Interviewer: The target is a DUF7793 domain-containing protein from Thalassotalea, possibly just one domain of it. The site combines helices with a short stretch of strand.

The target sequence is: MIQNQHGCVHIECQGNIIIATLTGAFNDLGANTYAQGVEKVVESFHENKYAILVDNTKLEGGTPEAYQIVEQHNQWLNSTSLVAKAFVVRSEVTTNLIKSLSPSVNQQTTKSFNEKSEAMKWLQTLLK

The starting nanobody is: QVQLQESGGGLVQAGGSLRLSCAASGSSFIFNEMGWYRQAPGKLRELVAAIKSGGSTKYADSVKGRFTISRDNAKNTVYLQMNSLKAEDTAVYYCNAWRFARGVLDIYWGQGTQVTVSS

Predicted starting complex, target first:
């Protein structure tokens, strides 16, 4: 049986801010799509400073394998010119869970927001 | 809409060869990169090989010298020639393609094709 992707990923950027929107519950394929997608955009910035906004307002969780991929991804990000990561969430519980399941996030400059527009303003200030 | 269709998987004896193909339909553009990932039971999906539209390639260390990736931009098709196959190459192989345009990243996956290498 061929495994299907669980979880929907949308990735775009505005200047040097990567905006990733995660919807649903993620398996390893969905997490790899997210991680690979972000990493490809980071490579296109070369060594220039950049920031990430992750919209988790519709995130429903993930499998243990999905979180292993996210942790490997965050280890990789910590070797790049990432300035900051904003989490857009309905609850701080989501952010706290992500940090517990991906400890490498704790090496990043992060902040949680209820509104995407406020997260974007914060990141834009930091990239100046 | 864009669809990726893999072909060429199957059962092969160790030391043998297979050629995988992946054709993209539903697009009028050339992808920035196409490639192959694989997933063995109980393991995470791993990159096997990738090729950019300009022809540059990369390979997992475990397949260097044995596998060759190529693409035909006119047909929107990527190929993986797999030689000197080993039991550890047994996996589902997934075609992948992506395009970055107008500030948006689009990522596509095929449904996968089984490769089984018997002793």
């Amino acid at each position: 049986m061929i495994q299907n992707q669980h979880g929907c990923v949308h990735i775009e950027c505005q200047g040097n801010i990567i905006i990733a929107t995660l919807t649903g519950a993620f398996n390893d394929l969905g997490a790899n799509t997210y991680a690979q997608g972000v990493e490809k955009v980071v490579e296109s910035f070369h060594e220039n400073k950049y920031a990430i906004l992750v919209d988790n307002t519709k995130l429903e969780g993930g499998t243990p394998e999905a979180y292993q991929i996210v942790e490997q991804h965050n280890q990789w990000l910590n070797s790049t010119s990432l300035v900051a990561k904003a989490f857009v969430v309905r609850s701080e519980v989501t952010t706290n869970l992500i940090k517990s399941l991906s400890p490498s996030v704790n090496q990043q400059t992060t902040k949680s927001f209820n509104e995407k527009s406020e997260a974007m303003k914060w990141l834009q200030t930091l990239l100046k | 809409q864009v669809q990726l269709q893999e072909s060429g998987g199957g059962l092969v004896q160790a030391g043998g060869s297979l050629r995988l193909s992946c054709a993209a339909s539903g697009s009028s553009f050339i992808f920035n990169e196409m490639g192959w990932y694989r997933q063995a039971p109980g393991k995470l999906r791993e990159l096997v090989a990738a090729i950019k539209s300009g022809g540059s390639t990369k390979y997992a260390d475990s397949v260097k010298g044995r596998f060759t990736i190529s693409r035909d931009n006119a047909k929107n098709t990527v190929y993986l020639q797999m030689n000197s196959l080993k039991a550890e190459d047994t996996a589902v192989y997934y075609c992948n393609a992506w395009r970055f345009a107008r500030g948006v990243l689009d990522i596509y996956w095929g449904q996968g094709t089984q490769v089984t290498v018997s002793s």

How do they meet?

Designer: The structures are models, and every effect on binding is computed rather than measured. Numbering is sequential along each chain, not by antibody convention.

In the binder's CDR3 loop, Gly103 and Leu105 form backbone hydrogen bonds with target Cys13 and Ile11, while Trp98, Phe100 and Ile107 rest against target Lys40, Cys13 and Thr33, respectively. Glu33 in CDR1 forms a salt bridge with that same Lys40, and framework residues mostly meet the helices. Each step starts from the best design so far, the parent sequence, and every swap is in the binder.

Interviewer: What does Phe100Val do?

Designer: It is predicted to diminish binding sharply. The phenylalanine ring lies against target Cys13, and with valine the nanobody has no reliable placement. A short, branched side chain probably cannot cover the same surface.

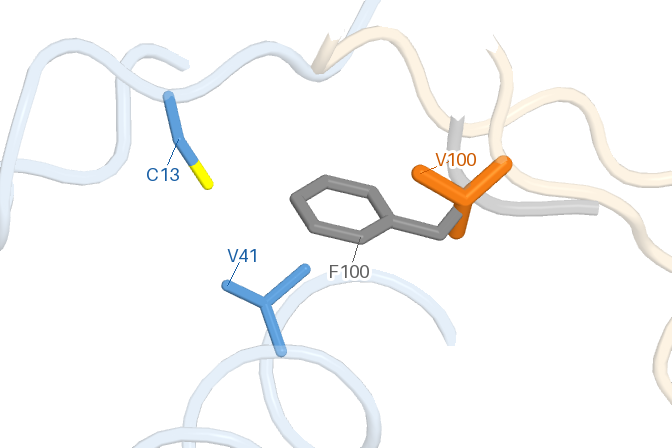
Phe100Val is shown near target Cys13 and Val41, with the old side chain gray, the new one orange and target residues blue. Throughout, dashed lines are the polar contacts of just the one model drawn; only those that persist from model to model count as bonds in the text.

Interviewer: And Trp98Ala with Gly103Leu?

Designer: The pair ranks far worse. Alanine removes the broad ring lying against target Lys40, while leucine adds bulk where the backbone bonds to target Cys13. No dependable complex emerges, and either swap could be responsible.

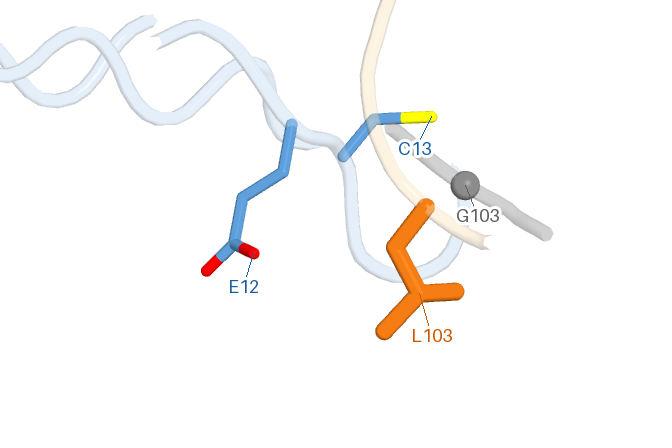
Gly103Leu is overlaid on the parent's pose beside target Glu12 and Cys13.

Interviewer: What about Gly103Asn?

Designer: Predicted binding is improved, and this becomes the parent sequence. The backbone bond to target Cys13 persists, and neighboring binder Val104 now touches target His10. Asparagine, like glycine, tolerates unusual backbone angles, so it may preserve the loop's turn while limiting its flexibility.

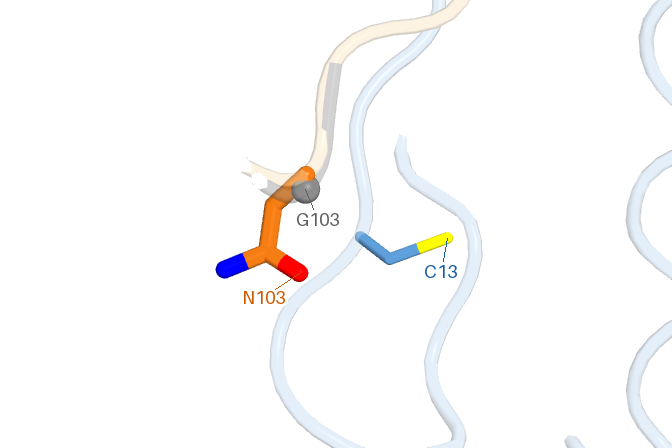
Gly103Asn is shown with target Cys13.

Interviewer: How do Lys52Arg and Ala101Lys fare together?

Designer: They rank worse. Neither original residue has a lasting target contact. Arg52, in CDR2, gains a salt bridge to target Glu43, while Lys101, in CDR3, finds no steady partner. These contacts don't explain the decline.

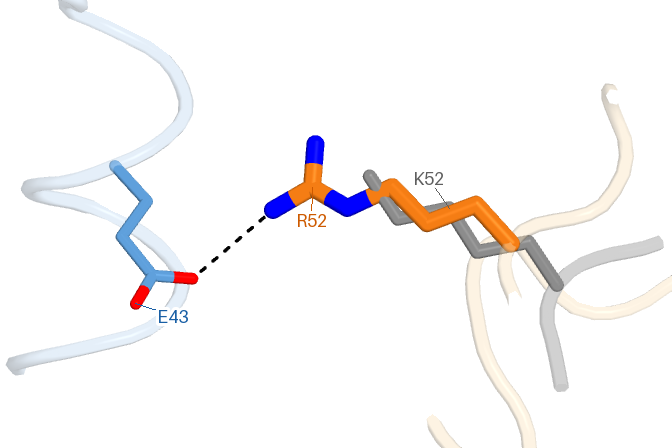
Lys52Arg is shown with target Glu43.

Interviewer: What happens with Asn103Val?

Designer: Predicted binding is greatly reduced. The parent's backbone bond to target Cys13 gives way to an uncertain pose. Valine branches right beside the backbone and may resist a shape that glycine and asparagine allow.

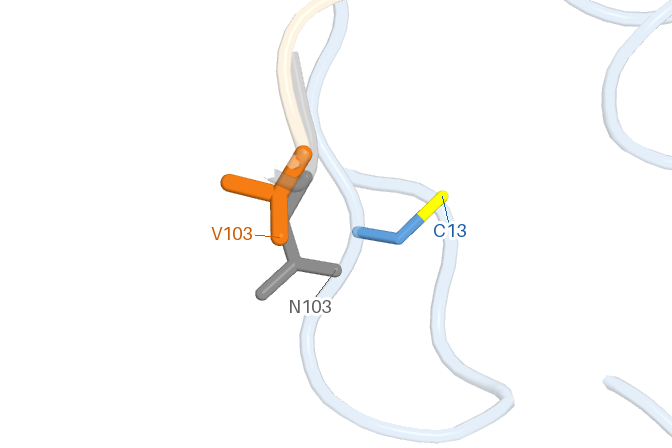
Asn103Val appears beside target Cys13.

Interviewer: And Asn96Gly with Trp98Gln, both in CDR3?

Designer: This step ranks far worse. Asn96 has no steady target contact in the parent, whereas Trp98 leans on target Lys40, and the variant cannot be placed reliably. Glycine may loosen the loop, or glutamine may poorly replace the ring, but the effects can't be separated.

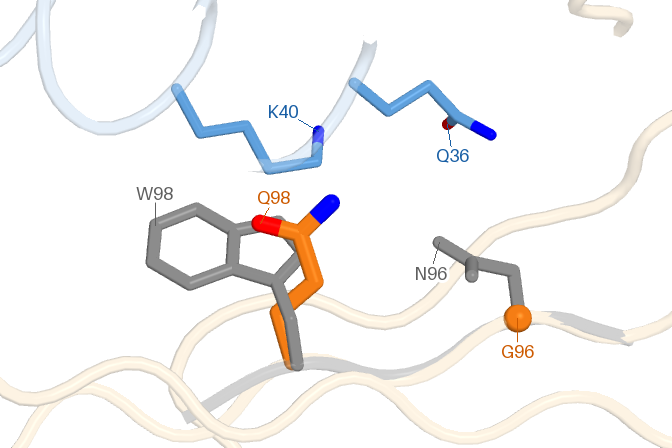
Trp98Gln and Asn96Gly are overlaid on the parent's pose with target Gln36 and Lys40.

Interviewer: What about Leu105Tyr with Ile107Leu?

Designer: Together they are predicted to diminish binding greatly. Leu105 nestles among target Ile11, Gly37 and Val41, between strand and helix, and Ile107 covers target Thr33 and Gly37. The variant has no convincing pose. Tyrosine may be too large for that nonpolar patch, though the altered branching at 107 could also matter.

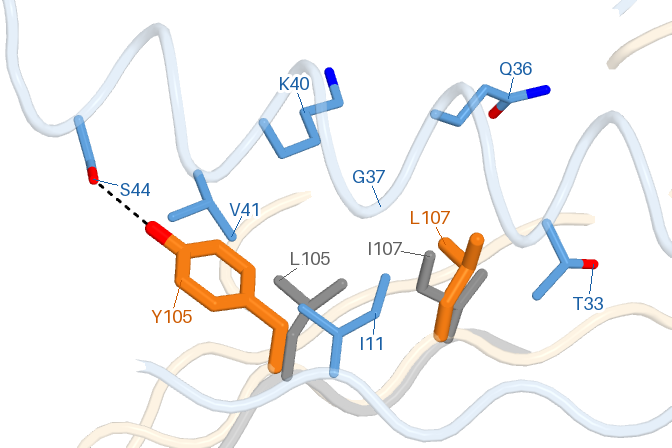
Leu105Tyr and Ile107Leu are shown with target residues including Ile11, Thr33, Gly37 and Val41.

Interviewer: And two tyrosines, Phe100Tyr and Asn103Tyr?

Designer: They rank far worse. Both parent residues meet target Cys13, one through its ring and one through its backbone, and the new arrangement is uncertain. The added hydroxyl at 100, the bulk at 103, or both may disturb that spot.

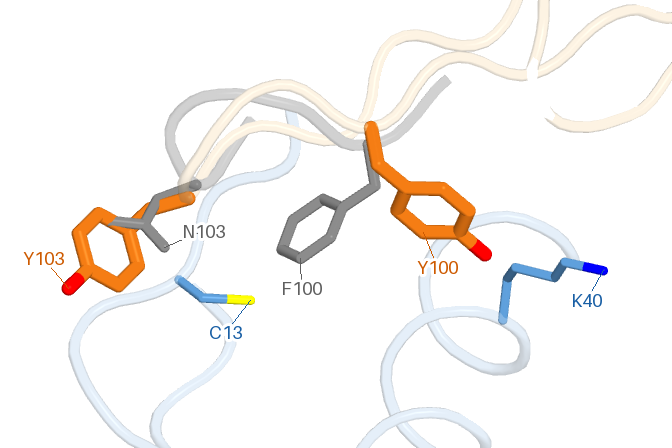
Asn103Tyr and Phe100Tyr appear with target Cys13 and Lys40.

Interviewer: What does Lys52Arg do alone?

Designer: Predicted binding is essentially unchanged, so the parent sequence stays. Neither lysine nor arginine holds a target contact here. This suggests that the earlier decline involves Ala101Lys, alone or in combination with the arginine.

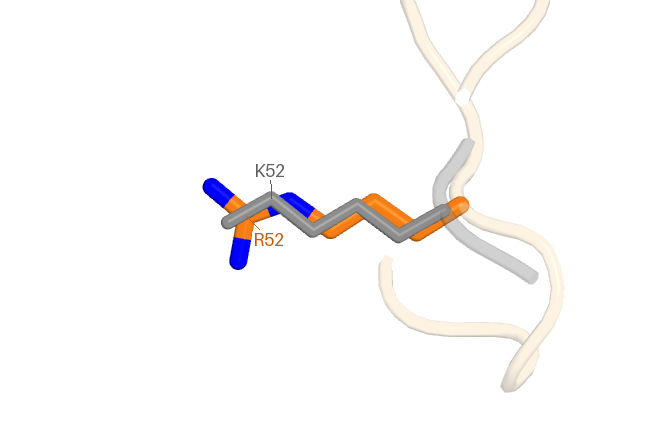
Lys52Arg is shown with no target residue near enough to draw.

Interviewer: How about Ala101Lys with Leu105Ile?

Designer: The pair is predicted to boost binding greatly, and both swaps join Asn103 in the parent sequence. Ile105 keeps the backbone bond to target Ile11 and the packing against Ile11, Gly37 and Val41, and also reaches target Lys40. Lys101, like the alanine, has no steady contact.

Elsewhere, binder Asn96 gains a hydrogen bond to target Gln36, which binder Ile107 now touches too. Binder Tyr37 stops packing against Gln36, and binder Gln39 loses its hydrogen bond to target Asp28. Isoleucine's shape may seat the loop more snugly on the helix, but neither swap appears alone, so the gain belongs to the pair.

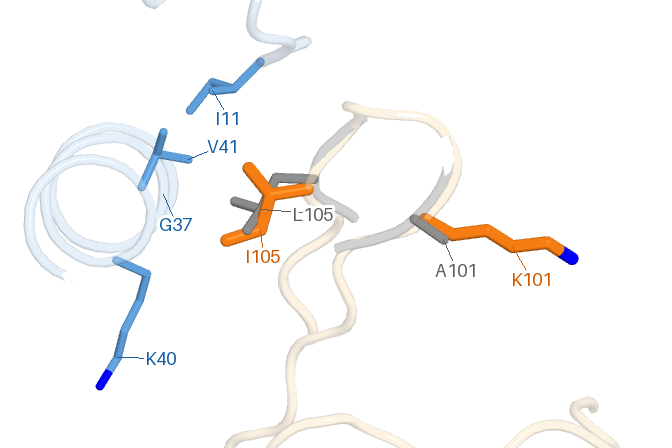
Leu105Ile and Ala101Lys are shown with target Ile11, Gly37, Lys40 and Val41.

Interviewer: What follows from Asn103Ile?

Designer: Predicted binding is sharply reduced. In this parent, Asn103 both bonds to target Cys13 through the backbone and rests against it. Isoleucine leaves no trustworthy pose, echoing valine and supporting the idea that branching near the backbone suits this position poorly.

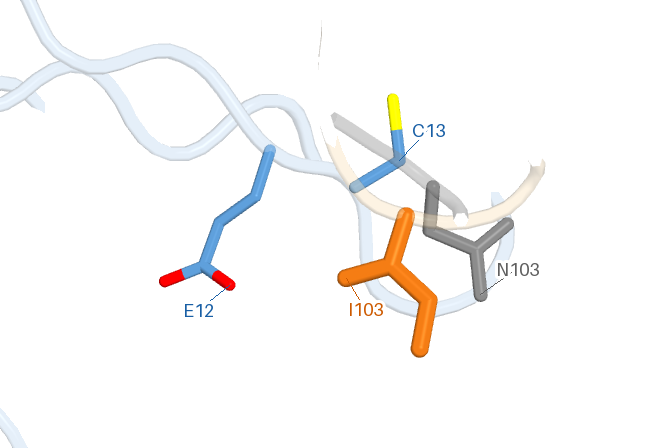
Asn103Ile appears beside target Glu12 and Cys13.

Interviewer: And Glu33Gln, in CDR1?

Designer: It ranks far worse. Glutamine is about the size of glutamate but lacks the charge for the salt bridge with target Lys40, and the nanobody's placement becomes uncertain. That points to the charge pair as an anchor.

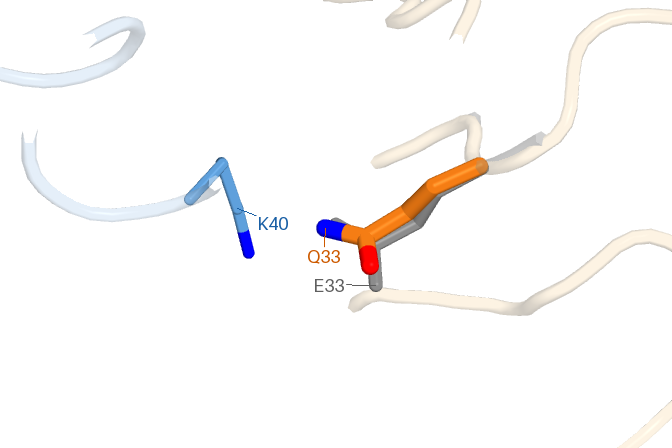
Glu33Gln is overlaid on the parent's pose beside target Lys40.

Interviewer: What about Phe100Leu?

Designer: It is predicted to diminish binding. Leucine gives up the contact with target Cys13 and only grazes target Ser44. Binder Gln39 regains its bond to target Asp28, while binder Leu44 loses touch with target Gln68. Being hydrophobic seems insufficient here without the ring's reach and flat face.

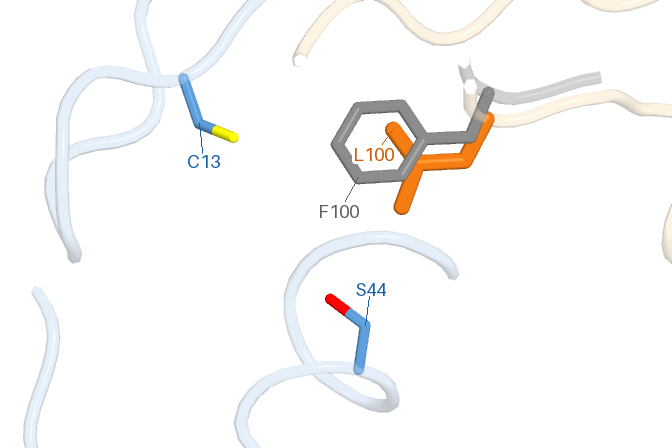
Phe100Leu is shown with target Cys13 and Ser44.

Interviewer: How does Lys52Arg fare on this parent sequence?

Designer: It ranks about the same and isn't kept. Lysine has no steady contact, while arginine sits near the similarly positive target Lys40. Any repulsion appears to matter little.

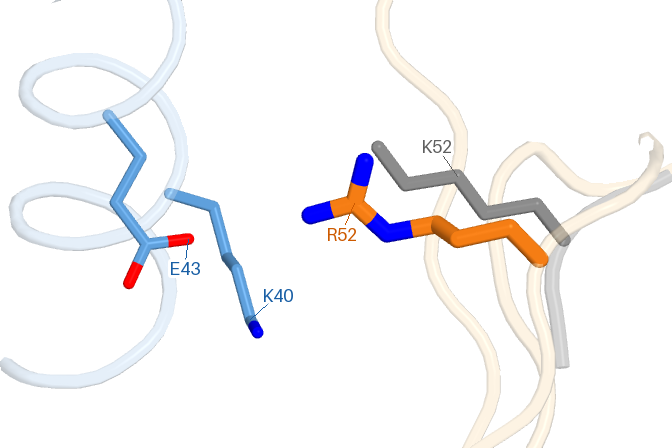
Lys52Arg appears with target Lys40 and Glu43.

Interviewer: And Glu33Thr with Val104Ile?

Designer: Predicted binding is greatly reduced. Threonine removes the charge facing target Lys40, isoleucine enlarges the side chain on target His10, and no reliable complex results. Given Glu33Gln, the lost charge could be enough, which leaves the effect of Val104Ile unknown.

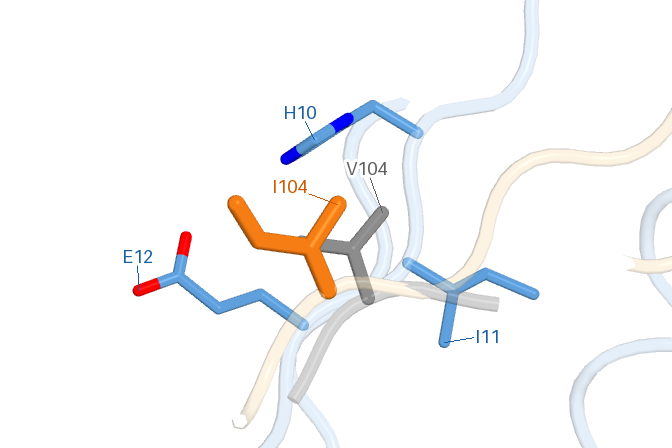
Val104Ile is shown with target His10, Ile11 and Glu12.

Interviewer: What about Phe100Leu with Ile107Val?

Designer: This step ranks worse. Leu100 again loses target Cys13, and the shorter Val107 keeps target Thr33 and Gln36 but no longer reaches Gly37. Since Phe100Leu ranks worse by itself, valine's share is unclear.

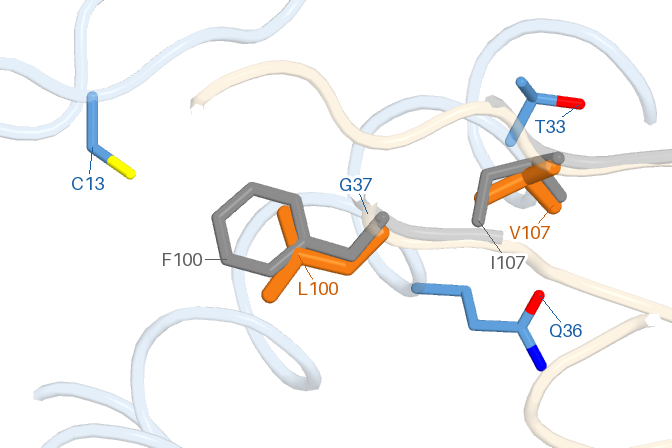
Ile107Val and Phe100Leu appear with target Cys13, Thr33, Gln36 and Gly37.

Interviewer: And Phe100Tyr with Ile107Ser?

Designer: They are predicted to diminish binding severely. Tyrosine adds a hydroxyl to the ring on target Cys13, and small, polar serine replaces the side chain covering target Thr33, Gln36 and Gly37. The variant has no dependable pose. Both swaps may disrupt nonpolar packing, but neither is isolated.

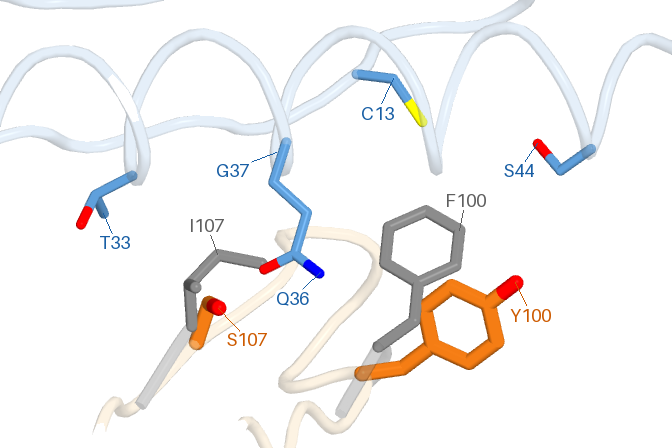
Ile107Ser and Phe100Tyr are overlaid on the parent's pose with target residues including Cys13, Thr33, Gln36 and Gly37.

Interviewer: Which design comes out best overall?

Designer: The one carrying Gly103Asn, Ala101Lys and Leu105Ile. It ranks far better than the start, and its interface is predicted with confidence.

Its sequence is: QVQLQESGGGLVQAGGSLRLSCAASGSSFIFNEMGWYRQAPGKLRELVAAIKSGGSTKYADSVKGRFTISRDNAKNTVYLQMNSLKAEDTAVYYCNAWRFKRNVIDIYWGQGTQVTVSS

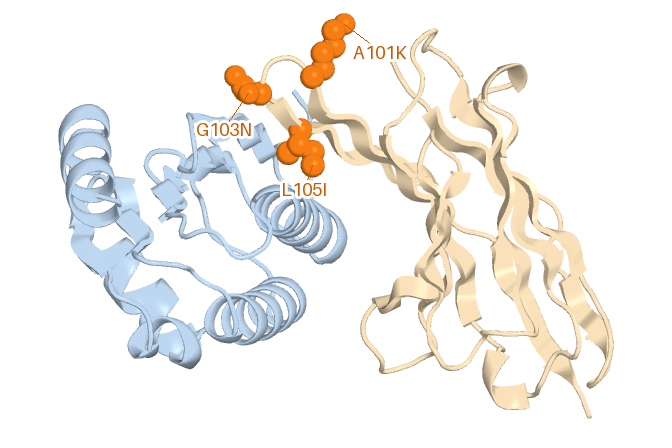
The whole final complex is shown with the target pale blue, the binder pale orange and side chains that differ from the start as orange spheres.

Interviewer: So what does this target want from a binder?

Designer: The predictions favor a CDR3 that pairs its backbone with target Ile11 and Cys13 while laying nonpolar side chains against the adjacent helix. On the binder, that means phenylalanine at 100, asparagine at 103 and aliphatic residues at 105 and 107, both isoleucine in the best design. They also favor a negative charge at binder position 33, facing target Lys40. Binder Trp98 covers that lysine too, although the evidence for 98, 105 and 107 comes only from paired swaps.

Around this core, binder Tyr37 and Asn96 bond to target Gln36, and framework Leu44 and Trp109 rest on the helices. Binder position 52 accepts lysine or arginine. The changes to avoid are neutralizing Glu33, trading the ring at 100 for a smaller aliphatic group, and putting valine or isoleucine at 103, where the side chain matters even though the hydrogen bond comes from the backbone.